# Design review of a minibinder against a fungal nitroreductase domain

The target, a nitroreductase domain-containing protein from Aspergillaceae: MKTAHWPLLWTFILFIPPIYYLYLYSYSYSAMASTEFKNPATTTLLELVKSRRTYYDLKAESPISDDAIDRIVQDSVLHVPSSFNTQTSRIVLLLKEEHKKVWDITIKVMEGLVSAGQVTKEMFENSTKPKLESFRAAYGTVLFFVDYESLDPIKQQFAIYADKFDPFALESNAMSQYFVWLALESEGFGANLQHYTPLIDEDVRKTWNLPESWKLDAQLVFGVPNSQPGEKLFAPIEGRYKVFGK

The starting minibinder, 66 residues long: MLTREEALKEADKIIKDAYEANGGSRNWAETPAQYEAVQKYLKLLKDNPELMKDPAFYYYLELFSF

On the target, the site includes a loop bearing R52, R53 and Y56, another around L233, the mostly helical stretch from L113 to K131, and a patch around L193 and H195. The binder meets these mainly through loop 26–31, helices 2 and 4, and its C-terminus. All structures and effects on binding are computed, and none has been tested experimentally.

## The central loop and the approach to helix 4

Step 1 is E30A/Y35P/P55T/L63I. Binder E30 forms salt bridges with target R52 and R53, while Y35, P55 and L63 rest against target L233, Q118 and K131, respectively. The predicted effect is strongly negative, and no reliable binding mode emerges. Lost charge pairing and a proline within helix 2 are plausible causes, though neither is isolated.

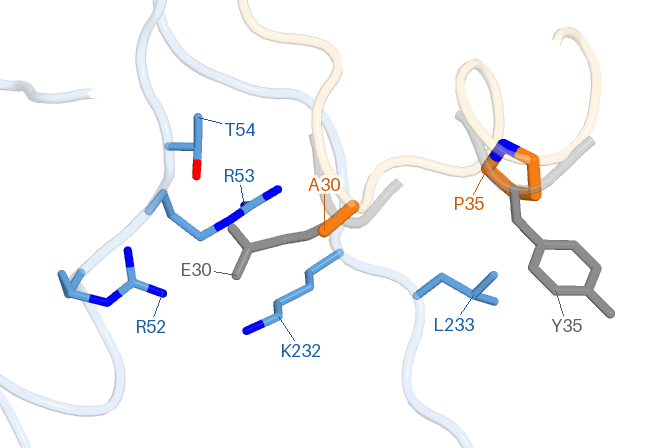
E30A/Y35P near target R52, R53 and L233, with old side chains gray, new ones orange and target residues blue. In every panel, a dashed line is a polar contact in that particular model; the discussion ignores those that don't recur across predictions.

Step 2 applies I15V/P55F to the starting design. Binder I15 has no stable target contact, and P55 touches target Q118. Predicted affinity is higher, making this the current lead. F55 also reaches target L113, while V15 stays off the target. Extra hydrophobic contact may help, but either mutation could be responsible.

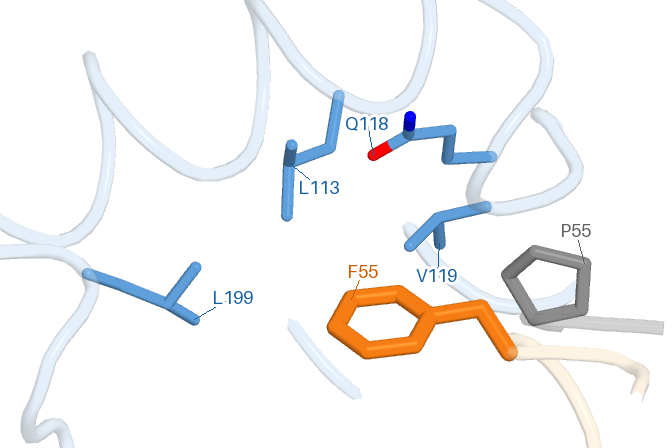
P55F beside target L113, Q118, V119 and L199.

Step 3, D47E/F55P, lengthens an acid with no stable target contact and removes the ring lying against target L113 and Q118. The pair is predicted to be neutral and is not kept. P55 touches only Q118, which suggests that the ring is dispensable and that I15V may have mattered in step 2.

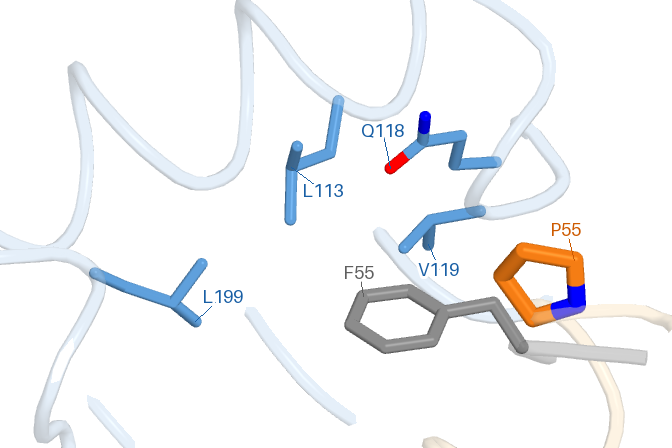
F55P beside target L113, Q118, V119 and L199.

## The C-terminus, helix 4 and the loop facing target Y56

Step 4 is L8M/R26L/N27D/F66Y. Binder L8 grazes target T120, R26 pairs with target D57, and N27 hydrogen-bonds to target Y56, D57 and S227. Binder F66 lies against target W181, L193 and H195. The set is predicted to improve binding and is carried forward.

The binder shifts: M8 settles against target Q118, V119 and T120, and L26 against target Y56. Y66 keeps the ring's neighbors, while the backbone hydrogen bond moves from target Y56 to T54. Helix 1 gains hydrogen bonds to target G117 and T120, and its closer engagement may outweigh the repulsion between binder D27 and target D57.

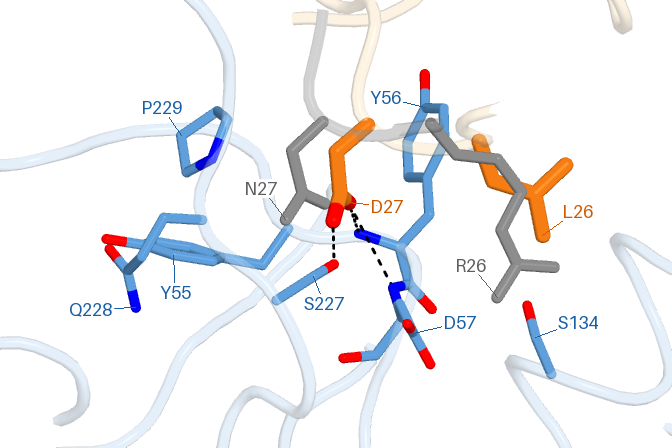
N27D/R26L near target Y56, D57, S227 and P229.

Step 5, Y59F/E62D, alters helix 4. Both old residues touch target M123, and E62 also hydrogen-bonds to target S127 and T128. Predicted affinity is lower, so the current lead stands. In a shifted pose, F59 reaches target M110, L113, M123, Y196 and L199, but D62 only brushes Y196 and helix 1 loses contacts. Aspartate may be too short to maintain glutamate's hydrogen bonds.

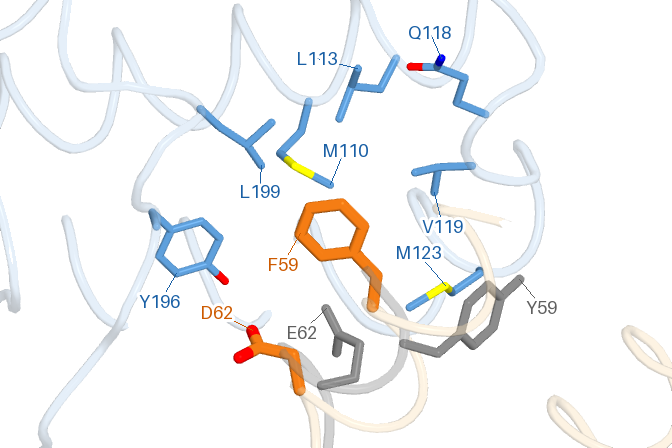
Y59F/E62D with target M110, L113, M123, Y196 and L199.

Step 6, Y35A/Y59L, replaces tyrosines resting on target L233 and M123, respectively. The change is predicted to be deleterious and is dropped. A35 hardly reaches L233, and L59 moves to target M110 and V119. As in step 5, the pose shifts and binder M8 and D12 lose contacts, suggesting that Y59 helps position the binder.

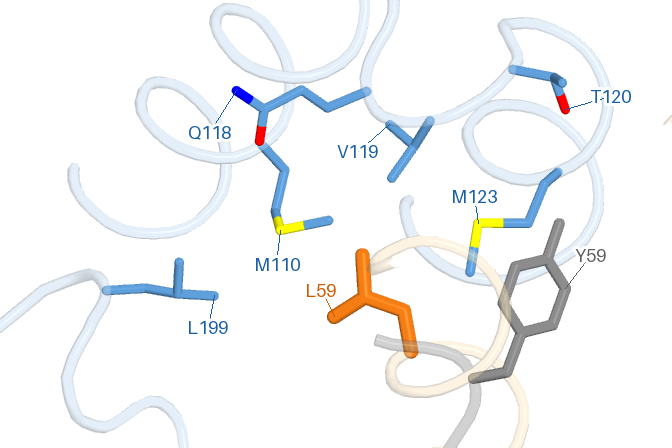
Y59L among target M110, V119 and M123.

Step 7, E62D/Y66K, changes the glutamate bonded to target S127 and T128 and the ring against target W181, L193 and H195. It is predicted to impair binding severely and is discarded. The binder can no longer be placed with confidence. Since E62D accompanies a smaller loss in step 5, a charged lysine in the ring's place probably adds to the damage.

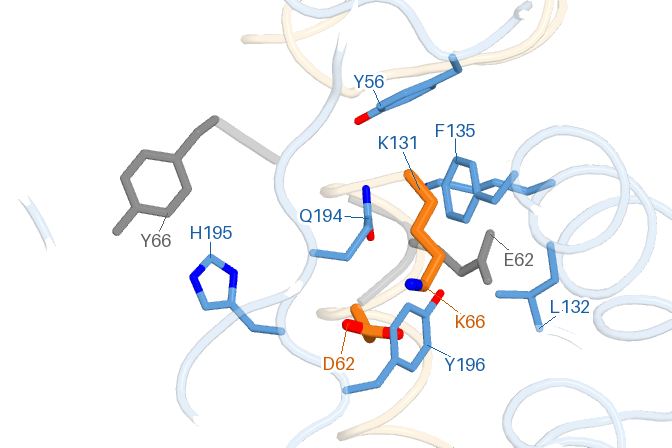
Y66K/E62D laid onto the earlier design's pose, near target Y56, K131, H195 and Y196.

## The central loop and helix 1

Step 8 is W28I alone, replacing an indole that contacts target Y56. The mutation is predicted to be beneficial and joins the current lead. I28 makes no lasting target contact, so local packing does not explain the gain. Binder Y19 now engages target S127, and L26 reaches target P130; removing the bulky ring may let these residues settle.

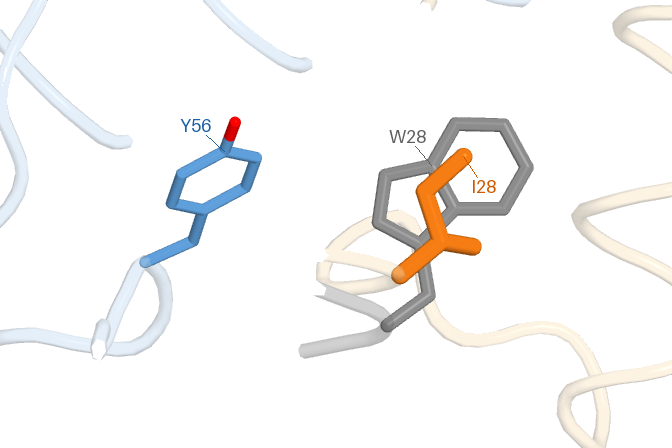
W28I beside target Y56.

Step 9 is D27N/P32Q. Binder D27 hydrogen-bonds to the backbone of target Y56, and P32 sits against target L233. The predicted effect is negative, and the pair is set aside. N27 bonds to the backbone of target T54 instead, while Q32 still touches L233. One possible cost is the loss of proline's rigidity at the start of helix 2.

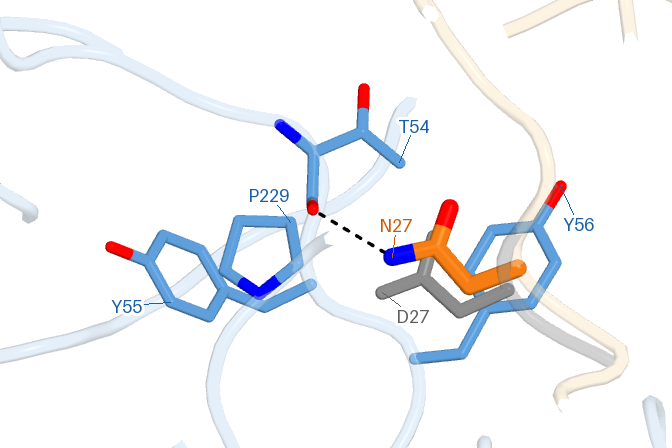
D27N near target T54, Y56 and P229.

Step 10, Y19R/P32Q, replaces the same proline along with the tyrosine bonded to target S127. Predicted affinity is essentially unchanged, and the current lead stays. R19 retains the S127 bond and adds one to the backbone of target N126, while Q32 remains on target L233. A gain from arginine could be masking a cost from glutamine.

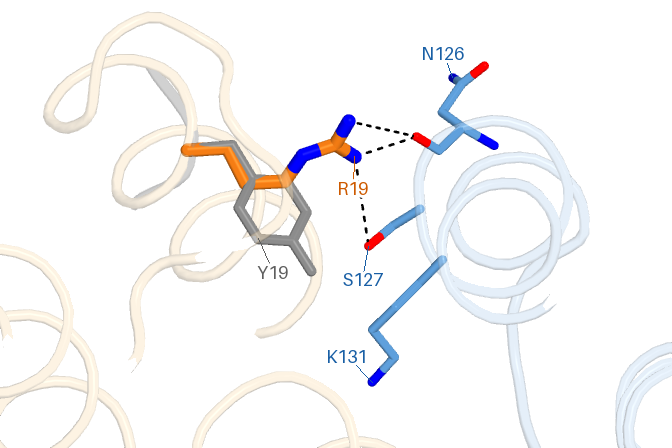
Y19R near target N126, S127 and K131.

Step 11 combines Y19R/D27N, changing the residues bonded to target S127 and Y56. The predicted effect is positive, and both mutations are kept. R19 bonds to the target backbone at N126, and N27 at T54. If effects roughly add, steps 9–11 imply that R19 helps and Q32 hurts, leaving the contribution of N27 uncertain.

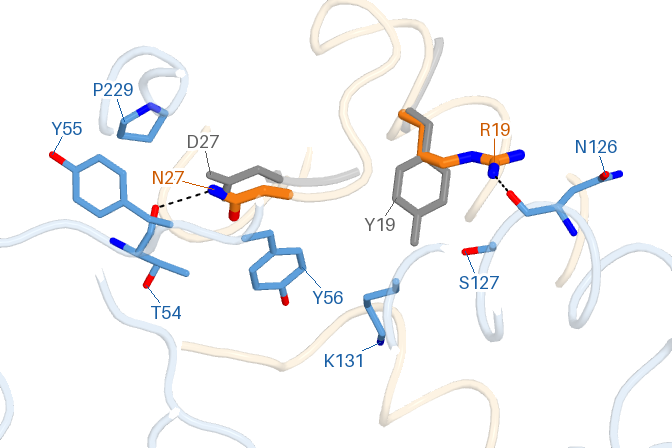
D27N/Y19R with target T54, Y56, N126 and S127.

Step 12, V15I/L26R, restores two starting residues. Binder V15 now touches target M123, and L26 lies against target S127, P130 and K131. Predicted affinity is much lower, so neither is retained. I15 merely grazes S127, and R26 keeps only P130. Isoleucine may fit poorly beside M123, and arginine may be unwelcome near the positive K131.

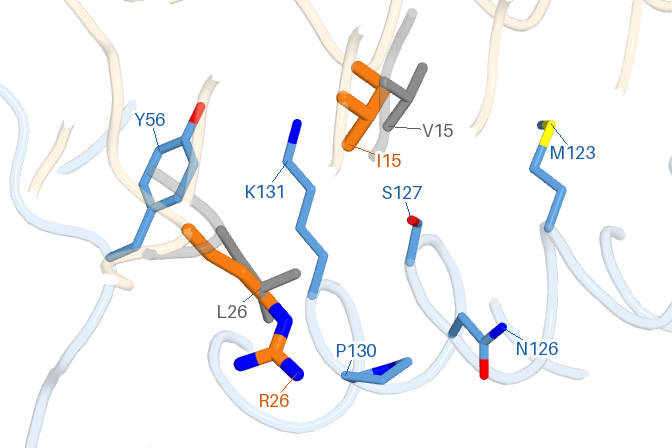
L26R/V15I near target M123, S127, P130 and K131.

## Polar and aromatic contacts across the site

Step 13 is M8Q/Y66W. Binder M8 covers target Q118, V119 and T120, while Y66 meets target W181, L193 and H195. The predicted effect is neutral, leaving the current lead in place. Q8 trades some packing for hydrogen bonds to the target backbone at G117 and Q118, and W66 preserves tyrosine's contacts. Both positions appear to tolerate some variation.

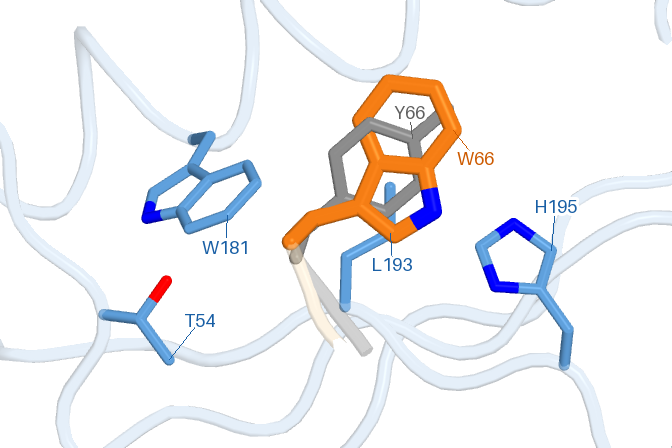
Y66W with target T54, W181, L193 and H195.

Step 14 is R4H/E30K/Y35K/F57K. Binder R4 bonds to the backbone of target G117, E30 pairs with target R52, R53 and K232, and Y35 and F57 touch target L233 and L199, respectively. The set is predicted to be highly deleterious and is rejected, with no dependable pose. Charge reversal beside a basic cluster is a likely cause, though the lost aromatic packing could also matter.

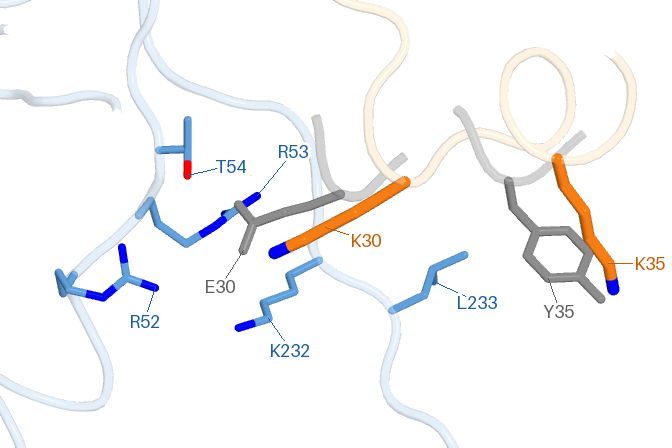
E30K/Y35K near target R52, R53, K232 and L233.

Step 15 is D12E/V15I/R19Y/T31S. Binder D12 and R19 hydrogen-bond to target T120 and N126, while V15 and T31 touch target M123 and G230, respectively. The combination is predicted to impair binding. E12 and I15 keep those partners, Y19 returns to target S127, and S31 loses G230. Giving up the N126 and G230 contacts may explain the decline, although V15I again accompanies a loss.

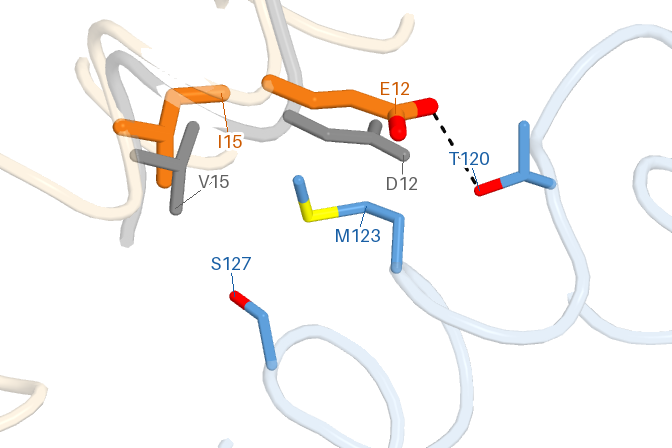
D12E/V15I beside target T120, M123 and S127.

## What the target favors

The best design is the one from step 11, with predicted binding far better than at the start. It carries L8M/I15V/Y19R/R26L/W28I/P55F/F66Y.

Its sequence: MLTREEAMKEADKIVKDAREANGGSLNIAETPAQYEAVQKYLKLLKDNPELMKDFAFYYYLELFSY

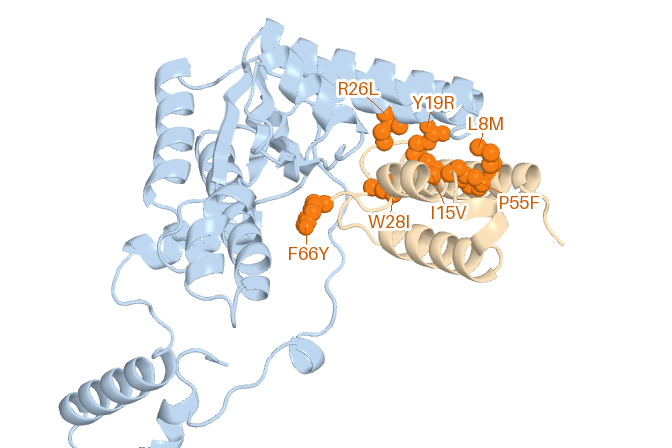
The final complex, with the target pale blue, the binder pale orange and side chains that differ from the start as orange spheres.

The predictions favor an acid at binder position 30, facing target R52, R53 and K232, with P32 and Y35 against target L233. In helix 4, they favor Y59 against target M123 and a glutamate at 62, long enough to reach target S127, T128 and K131. Binder position 66 suits an aromatic ring, such as tyrosine or tryptophan, against target W181, L193 and H195.

Along helix 1 and the following loop, the preferred residues are valine at 15, arginine at 19, leucine at 26 and isoleucine over tryptophan at 28. Only that last preference rests on an isolated mutation. Binder positions 8 and 55 appear more permissive. The predictions argue against removing or reversing the charge at 30, shortening 62, replacing P32, or exchanging the rings at 35, 57 and 66 for lysine.